Antibody Fv variants against a NIPSNAP family protein

The Fv covered a mostly helical surface of its target, a NIPSNAP family protein, where polar and charged side chains lay alongside a small nonpolar patch. All structures and binding effects described here were computed, and none was measured.

Target sequence: MVYEMRIYHIAAGKRKELENRFQNVTFSLLEKHGIEVCDYWLDEEGKTLCYICRFGDSAMRNGQWEAFKTDPEWKAAKAKSEEKGALVDKIESYVVMRPDYIRPLWKE

Starting design: VH: QVQLQQPGAELVMPGASVKLSCKASGYTFTHYNMHWVKQRPGEGLEWIGEIIIFIDLTNDNQKFKGKATLTVDKSSSTAYMQLSSLTSEDSAVYYCARDVYSARSSRNMDYWGQGTSVTVSS VL: DIQMTQSPSSLSASLGGKVTITCKASQDIFNGLAWYQHKPGKGPRLLIHYASNLAPGIPSRFSGSGSGRDYSFSISNLEPVDIATYYCLQARGTYTFGAGTKLELK

This is the structural model for those sequences.
């Protein structure tokens, strides 16, 4: 099991547009490509959005992200939603693992 | 209260077009996707397509490409489906349905209109 | 395209009894499956989402289970109001309904 932590730095004034895109497009396309979202958060100021997703292994992760990135539905939604500027300034990504001494502290 | 209001019936001529309406109320129209579903007499439900309202982008069943065109009017909170080049195969009840997705849940068509019965007369 | 095979096409059952309906997907749909009730003259009603989660206001005599490609839906303690046609829906990318199961009373 491979985990990835993704941190989105939201462009100024674009919080609602980014949330709408996740709610109405991105989550469905992640599911379409088998990318399982474990949990999803917005910081209190609405400047940062983060989520953790997981994969069976690194080869699956690479293939599933490639399929997502090249999906015509994603490309169209990204282009359409960003006609007035990018929604995200920066995305940080960390492939992470749970150490053996840690049990899950939240449901699922 | 979430409501999706559809006209009850449309009688149309073969070869013509018809534009079906679905007026939404009781929620923020642009925060949800809208689906259209067909049911012929004595048959099951068939998905036509969806529109991602906040960006006016459609995702259509390939079977209905060229037959159905999905649009919205955000100012009136109304979704539309235009059916073109009507034949007897298009005689059916057409439903609109609101949809929302959240992480770790399937897509839910949680509120449906009552349907519009389209009859294509010869 | 993901195909959905729903069985049976029709059922006859007694009041107070139990029925089970199945849907099989042509590929893994990762619990992206819902169950709908449809009565003539009305819009469909969502009963179950994410394979096993009851929709708000739906009685617990309705249940869903399954994983991978194989999913089941049951109604226990059948009531007259349960006479309807039932559909599964897969929502993995595109949307595919099962062919439907018409429930009648004996």
């Amino acid at each position: 099991m491979v985990y990835e932590m993704r941190i989105y730095h939201i462009a100024a004034g674009k919080r609602k547009e980014l949330e709408n895109r996740f709610q109405n497009v991105t989550f469905s396309l992640l599911e379409k490509h088998g990318i399982e979202v474990c949990d999803y958060w917005l910081d209190e100021e609405g400047k940062t959005l983060c989520y953790i997703c997981r994969f069976g292994d690194s080869a699956m992760r690479n293939g599933q992200w490639e399929a997502f990135k090249t999906d015509p539905e994603w490309k169209a939604a990204k282009a359409k939603s960003e006609e007035k500027g990018a929604l995200v300034d920066k995305i940080e990504s960390y492939v992470v693992m749970r150490p053996d001494y840690i049990r899950p502290l939240w449901k699922e | 209260q979430v409501q999706l209001q559809q006209p009850g019936a449309e009688l149309v001529m073969p070869g013509a077009s018809v534009k079906l309406s679905c007026k939404a109320s009781g929620y923020t129209f642009t925060h949800y996707n809208m689906h259209w579903v067909k049911q012929r007499p004595g048959e099951g439900l068939e998905w036509i397509g969806e529109i991602i309202i906040f960006i006016d982008l459609t995702n259509d069943n390939q079977k209905f490409k060229g037959k159905a065109t999905l649009t919205v009017d955000k100012s009136s909170s109304t979704a539309y489906m235009q059916l073109s080049s009507l034949t007897s195969e298009d005689s059916a009840v057409y439903y609109c349905a609101r949809d929302v997705y959240s992480a770790r849940s399937s897509r839910n068509m949680d509120y449906w209109g009552q349907g519009t019965s389209v009859t294509v007369s010869s | 395209d993901i195909q959905m095979t729903q069985s049976p096409s029709s059922l006859s059952a007694s009041l107070g009894g139990k029925v089970t309906i199945t849907c099989k997907a042509s590929q893994d749909i990762f619990n992206g499956l819902a169950w709908y009730q449809h009565k003539p003259g009305k819009g469909p009603r969502l009963l179950i989402h994410y394979a096993s989660n009851l929709a708000p206001g739906i009685p617990s005599r309705f249940s869903g289970s399954g994983s991978g490609r194989d999913y089941s839906f049951s109604i226990s303690n059948l009531e007259p109001v349960d006479i309807a046609t039932y559909y599964c829906l897969q929502a993995r990318g595109t949307y595919t309904f099962g062919a439907g199961t018409k429930l009648e009373l004996k």

Residues are numbered sequentially along each chain, not by an antibody scheme. Binder residues are marked VH or VL, and unmarked residues belong to the target.

In the starting model, CDR-H2 supplied much of the nonpolar contact. VH I52, VH I55 and VH L57 covered the patch around V25, A76 and A77, while VH F54 lay against N20, R21 and N24. CDR-H1 hydrogen-bonded to N24, CDR-H3 reached F27, S28 and E31, and CDR-L3 met E31 and K32. This design served as the first running best.

Round 1. VL A91R improved predicted binding relative to the starting design. The alanine, in CDR-L3, had made no lasting contact with the target, whereas the arginine formed a salt bridge with E31. Nearby, VL F30 came to rest against G34, and VL R92 lost its hydrogen bond to the E31 backbone. Pairing a long, positive side chain with the E31 carboxylate probably outweighed that loss. The mutation was carried forward.

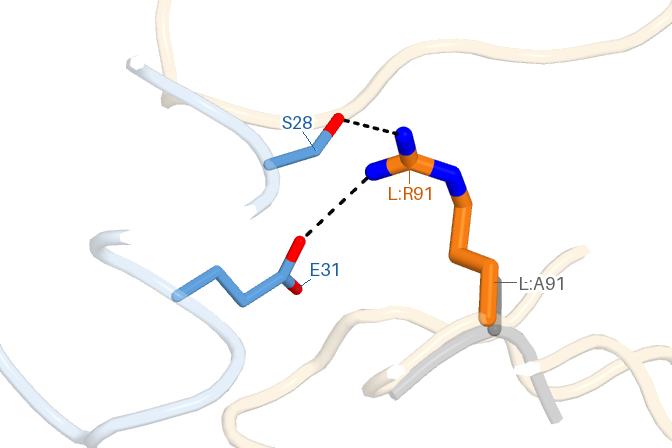
VL A91R beside S28 and E31, with the old side chain in gray, the new one in orange and target residues in blue. In every panel, a dashed line is a polar contact in that particular model; the discussion ignores those that don't recur across predictions.

Round 2. Following VH Y32H, the complex was predicted to be about as stable as that of the running best. Tyrosine and histidine alike only grazed N24 from this CDR-H1 position, which suggests that neither ring contributed much. The backbone hydrogen bond from neighbouring VH H31 to N24 disappeared without evident cost. The running best stayed as it was.

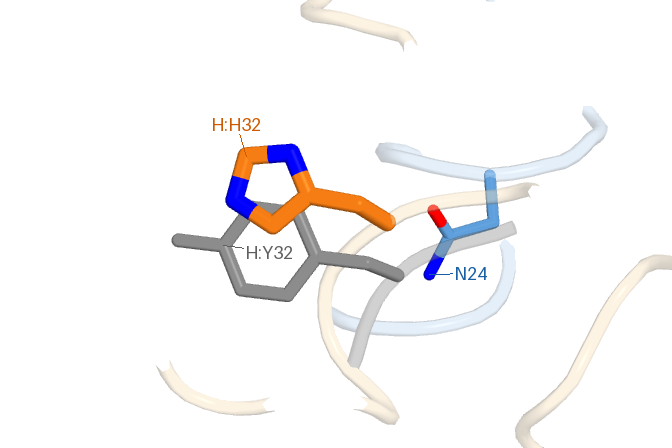
VH Y32H with target residue N24.

Round 3. Carrying VH I55Q, the binder had a far weaker modelled interaction than the running best. The isoleucine, in CDR-H2, had nestled against A77, K80 and S81. With glutamine, the Fv could not be placed reliably on the target, so its contacts were unknown. A polar amide is plausibly a poor partner for an alanine methyl group and the hydrocarbon stem of a lysine. The isoleucine was retained.

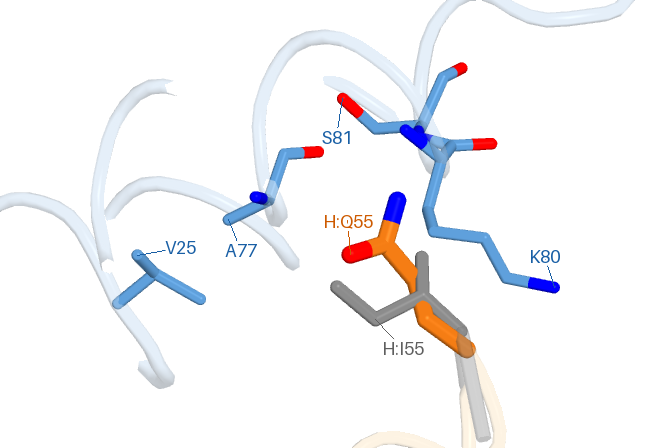
VH I55Q laid onto the earlier design's pose, with V25, A77, K80 and S81.

Round 4. VL G93R, set against the running best, was computed to be worse. The glycine, in CDR-L3, had been just within reach of K32 and E73, and the arginine variant gave no dependable binding geometry. Its bulk, its charge near K32 or the loss of glycine's backbone freedom could each have been responsible. Having a glutamate nearby was evidently not enough to make arginine useful, and the mutation was dropped.

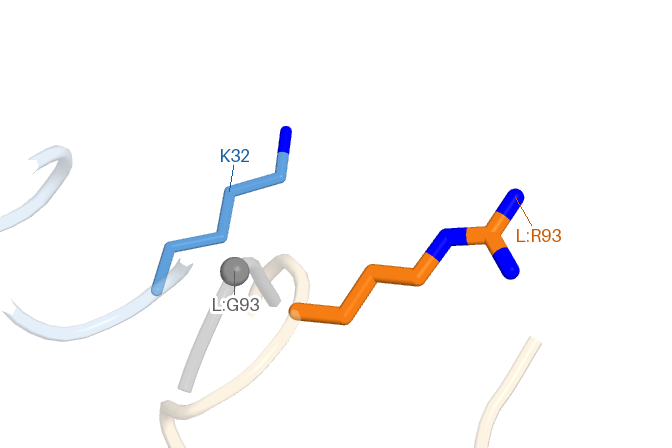
VL G93R with target residue K32.

Round 5. The binder was modified by VH I52F/Y101L, and its predicted affinity fell sharply. In the running best, VH I52 had rested on V25, and VH Y101 in CDR-H3 had lain against Q23 and F27. The variant's position on the target was uncertain. Phenylalanine may have crowded V25, and leucine may have failed to replace a broad aromatic face, but the two effects could not be separated. Neither mutation was kept.

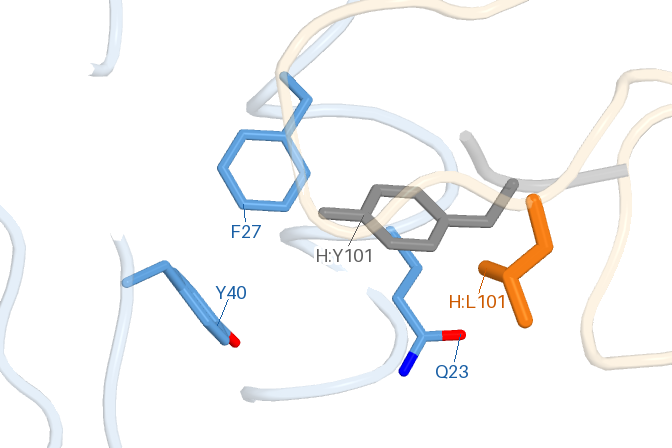
VH Y101L with Q23, F27 and Y40 of the target.

Round 6. With VH S106G/VL R91L, predicted binding deteriorated relative to the running best. The leucine lost the salt bridge to E31, and the glycine, in CDR-H3, lost the serine's faint contact with the same residue. VH R107 also gave up a hydrogen bond to the N24 backbone and VL F30 left G34, although VL R92 regained its bond to the E31 backbone. This largely reversed the contact changes of round 1, making removal of the arginine the likelier cause. Both mutations were discarded.

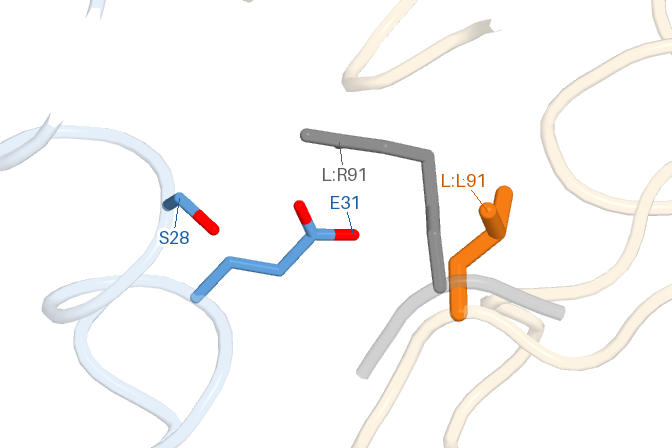
VL R91L with S28 and E31 of the target.

Round 7. Following VH I52H/F54Y, the modelled complex was far less stable. These CDR-H2 positions had offered nonpolar surfaces, VH I52 to V25 and VH F54 to N20, R21 and N24. No trustworthy arrangement emerged for the variant. Both replacements added polar groups, which are costly to bury without hydrogen-bond partners, so either or both may have done the damage. The running best was unchanged.

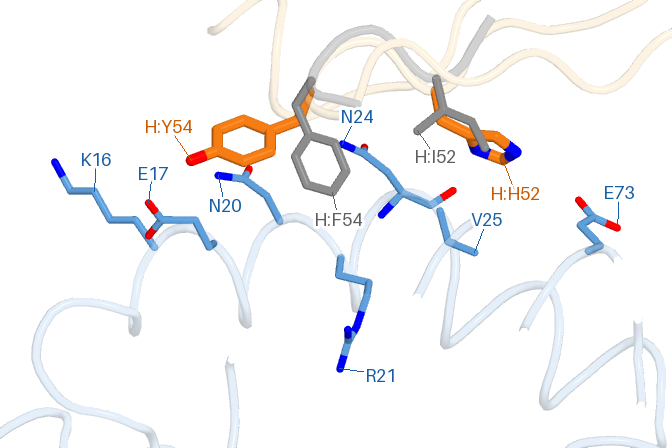
VH I52H/F54Y among target residues including N20, R21, N24 and V25.

Round 8. Carrying VL R92K, the binder roughly matched the running best in predicted interaction strength. The arginine, in CDR-L3, had lain along K32 and hydrogen-bonded to its backbone. Lysine preserved the packing but not the bond, which suggests that a long, basic side chain was sufficient here. The arginine stayed in place.

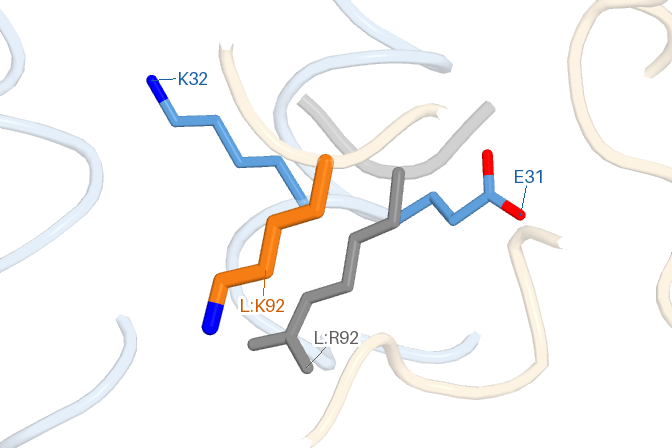
VL R92K with E31 and K32 of the target.

Round 9. VH L57F/VH Y101F/VL G93A was computed to be far worse than the running best. VH L57 had covered A76 and A77, VH Y101 had met Q23 and F27, and VL G93 had skirted K32 and E73. The variant could not be positioned with confidence. A rigid ring may have fitted poorly against the two alanines, but the missing tyrosine hydroxyl or the added methyl in CDR-L3 could also have mattered. None of the three was kept.

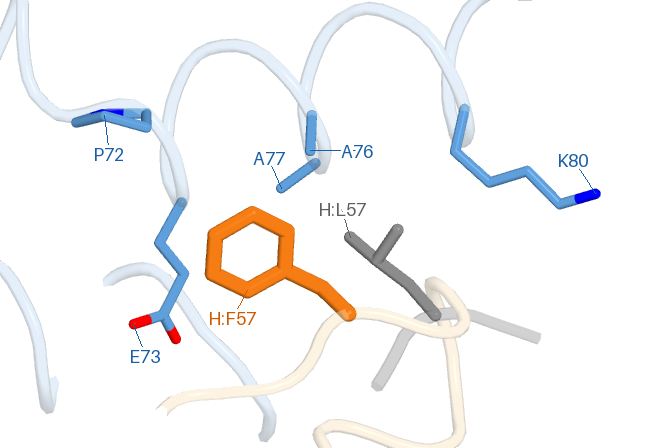
VH L57F with P72, E73, A76, A77 and K80.

Round 10. VH I55N/L57V was introduced, and expected affinity fell steeply. The isoleucine and leucine had together covered the helical face formed by A76, A77, K80 and S81. The model of the variant was too uncertain to supply new contacts. Making one side chain polar and shortening the other probably eroded this hydrophobic cover, in line with round 3, though their shares were unknown. The pair was rejected.

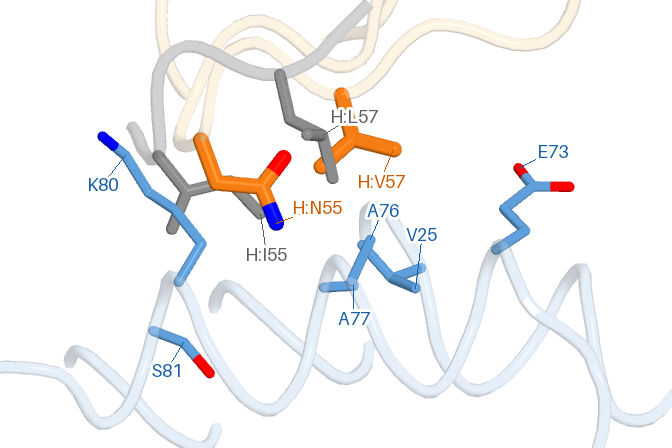
VH I55N/L57V with target residues including A76, A77, K80 and S81.

Round 11. With VH H31L/I55E, predicted binding deteriorated greatly relative to the running best. VH H31 had bonded to N24 through its backbone, and VH I55 had sat against A77, K80 and S81. The variant had no reliable placement. Burying a carboxylate may have cost more than any attraction to K80 could repay. That would fit the other polar replacements of VH I55, although a contribution from VH H31L could not be excluded. Neither was carried forward.

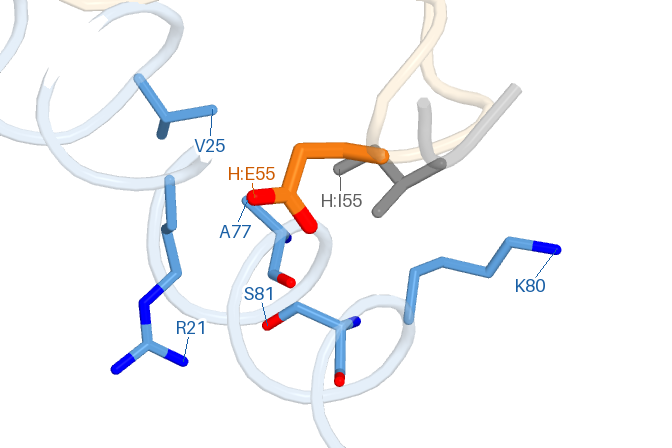
VH I55E laid onto the earlier design's pose, with R21, V25, A77, K80 and S81.

Round 12. Following VH I52L, the complex was predicted to be less stable. Leucine rested on V25 just as isoleucine had, so the contacts did not explain the loss. The two side chains are isomers, and the position may depend on the shape of the β-branched one. The phenylalanine and histidine variants were consistent with that reading, though each carried a second mutation. The isoleucine was retained.

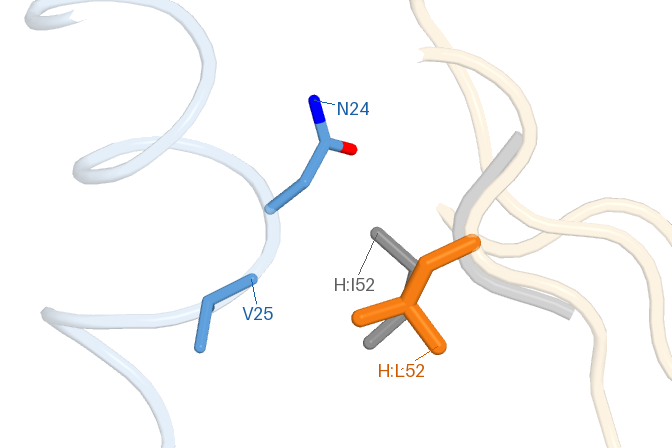
VH I52L with N24 and V25 of the target.

Round 13. Carrying VH H31D/S105R, the binder formed a stronger predicted interaction than the running best. In CDR-H1, the aspartate preserved the backbone hydrogen bond to N24, and neighbouring VH T30 gained one to N20. In CDR-H3, the serine had made no persistent contact, whereas the arginine reached V37, lying against it and hydrogen-bonding to its backbone. Either loop could have supplied the gain, since neither mutation was tried alone. Both entered the running best.

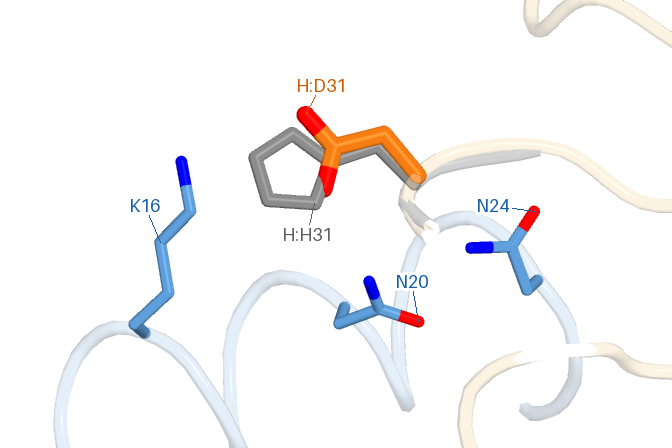
VH H31D with K16, N20 and N24 of the target.

Round 14. VH F54Q/VL G93R, compared with the running best, was computed to be far worse. The glutamine still met N20, as the phenylalanine had, while the arginine found no steady partner in place of glycine's marginal contacts with K32 and E73. The bond from VH T30 to N20 and the contact of VL F30 with G34 were lost, although VL R92 recovered its bond to the E31 backbone. VL G93R had been unfavorable alone in round 4, and losing the aromatic ring may have added to that penalty. Both mutations were dropped.

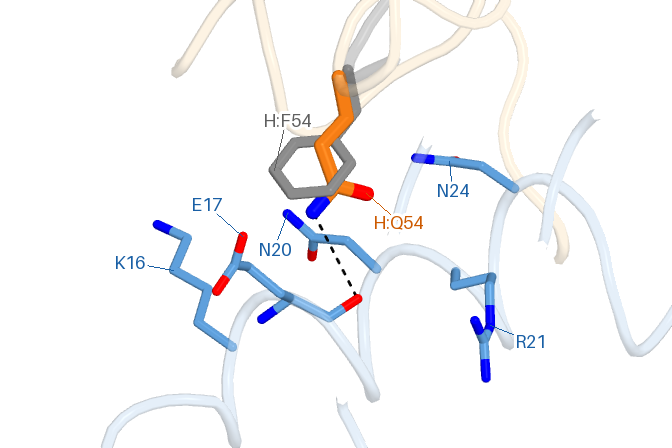
VH F54Q with K16, E17, N20, R21 and N24.

Round 15. The binder was modified by VH Y32H/VH S106G/VL G32T, and its predicted affinity rose. The threonine, in CDR-L1, settled against E31, which the glycine had only brushed. The two VH positions kept their slight contacts, VH H32 with N24 and VH G106 with E31. Added packing around the salt-bridged glutamate is a plausible explanation, especially as VH Y32H had been neutral in round 2, but no variant isolated the threonine. All three were carried forward.

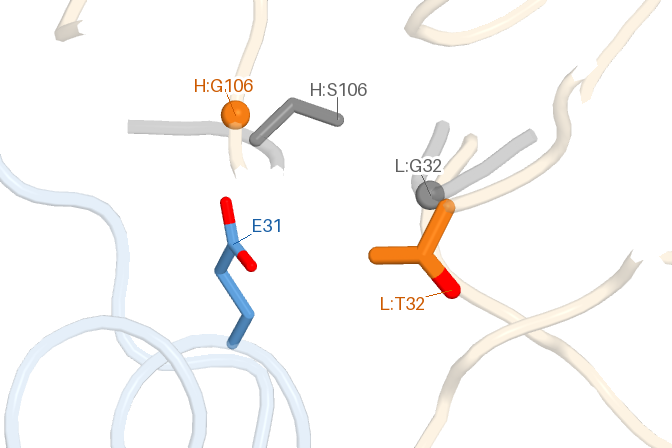
VH S106G/VL G32T with target residue E31.

Round 16. With VH Y101M/VL Y50H/VL G93S, predicted binding deteriorated relative to the running best. The methionine kept the tyrosine's contacts with Q23 and F27, and VH A103 gained one with F27. The histidine, in CDR-L2, stayed at the fringe of E31, while the serine grazed K32 but no longer E73. These modest shifts did not clearly account for the result. Loss of an aromatic face or of glycine's flexibility may have contributed, and none of the mutations was kept.

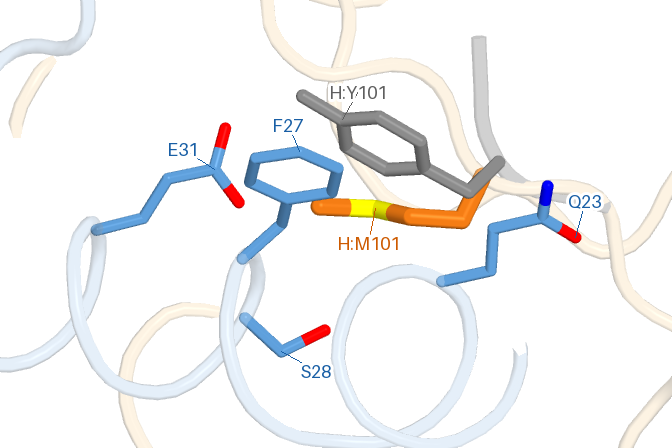
VH Y101M with Q23, F27, S28 and E31.

The best design overall came from round 15 and was predicted to bind far better than the start, with a confidently modelled interface. It carried VH H31D/Y32H/S105R/S106G and VL G32T/A91R.

Final design: VH: QVQLQQPGAELVMPGASVKLSCKASGYTFTDHNMHWVKQRPGEGLEWIGEIIIFIDLTNDNQKFKGKATLTVDKSSSTAYMQLSSLTSEDSAVYYCARDVYSARRGRNMDYWGQGTSVTVSS VL: DIQMTQSPSSLSASLGGKVTITCKASQDIFNTLAWYQHKPGKGPRLLIHYASNLAPGIPSRFSGSGSGRDYSFSISNLEPVDIATYYCLQRRGTYTFGAGTKLELK

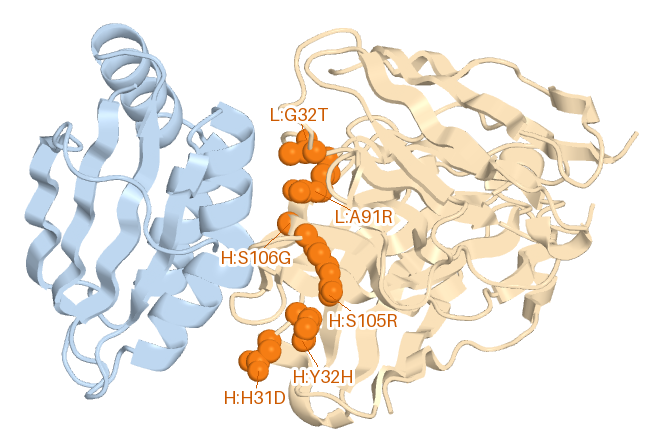
The whole final complex, with the target in pale blue, the binder in pale orange and side chains that differ from the start as orange spheres.

Against this target, the predictions favored a hydrophobic CDR-H2: VH I52 on V25, VH F54 on N20 and R21, and VH I55 and VH L57 along the helix bearing A76, A77, K80 and S81. They also favored a positive partner for E31, supplied by VL R91, with VL T32 against the same glutamate and VL F30 on G34. Beside K32, either arginine or lysine served at VL 92. Tyrosine remained the preferred choice at VH 101, over Q23 and F27, although it was only ever replaced alongside other mutations.

The polar stretch from N20 to S28 was met by hydrogen bonds from VH T30, VH D31, VH N33 and VH R107. VH D31 and VH R105 were favored as a pair, but the V37 contact was not evident in the final model, which also left VH E50 close to the like-charged E73.

The predictions argued against polar or charged residues at VH 55, even a conservative swap at VH 52, and giving up the E31 salt bridge. Every variant that altered the hydrophobic residues of CDR-H2 or replaced VL G93 fared worse, so the modelled preference was to preserve those residues and add contacts from positions that were contributing little, particularly around E31.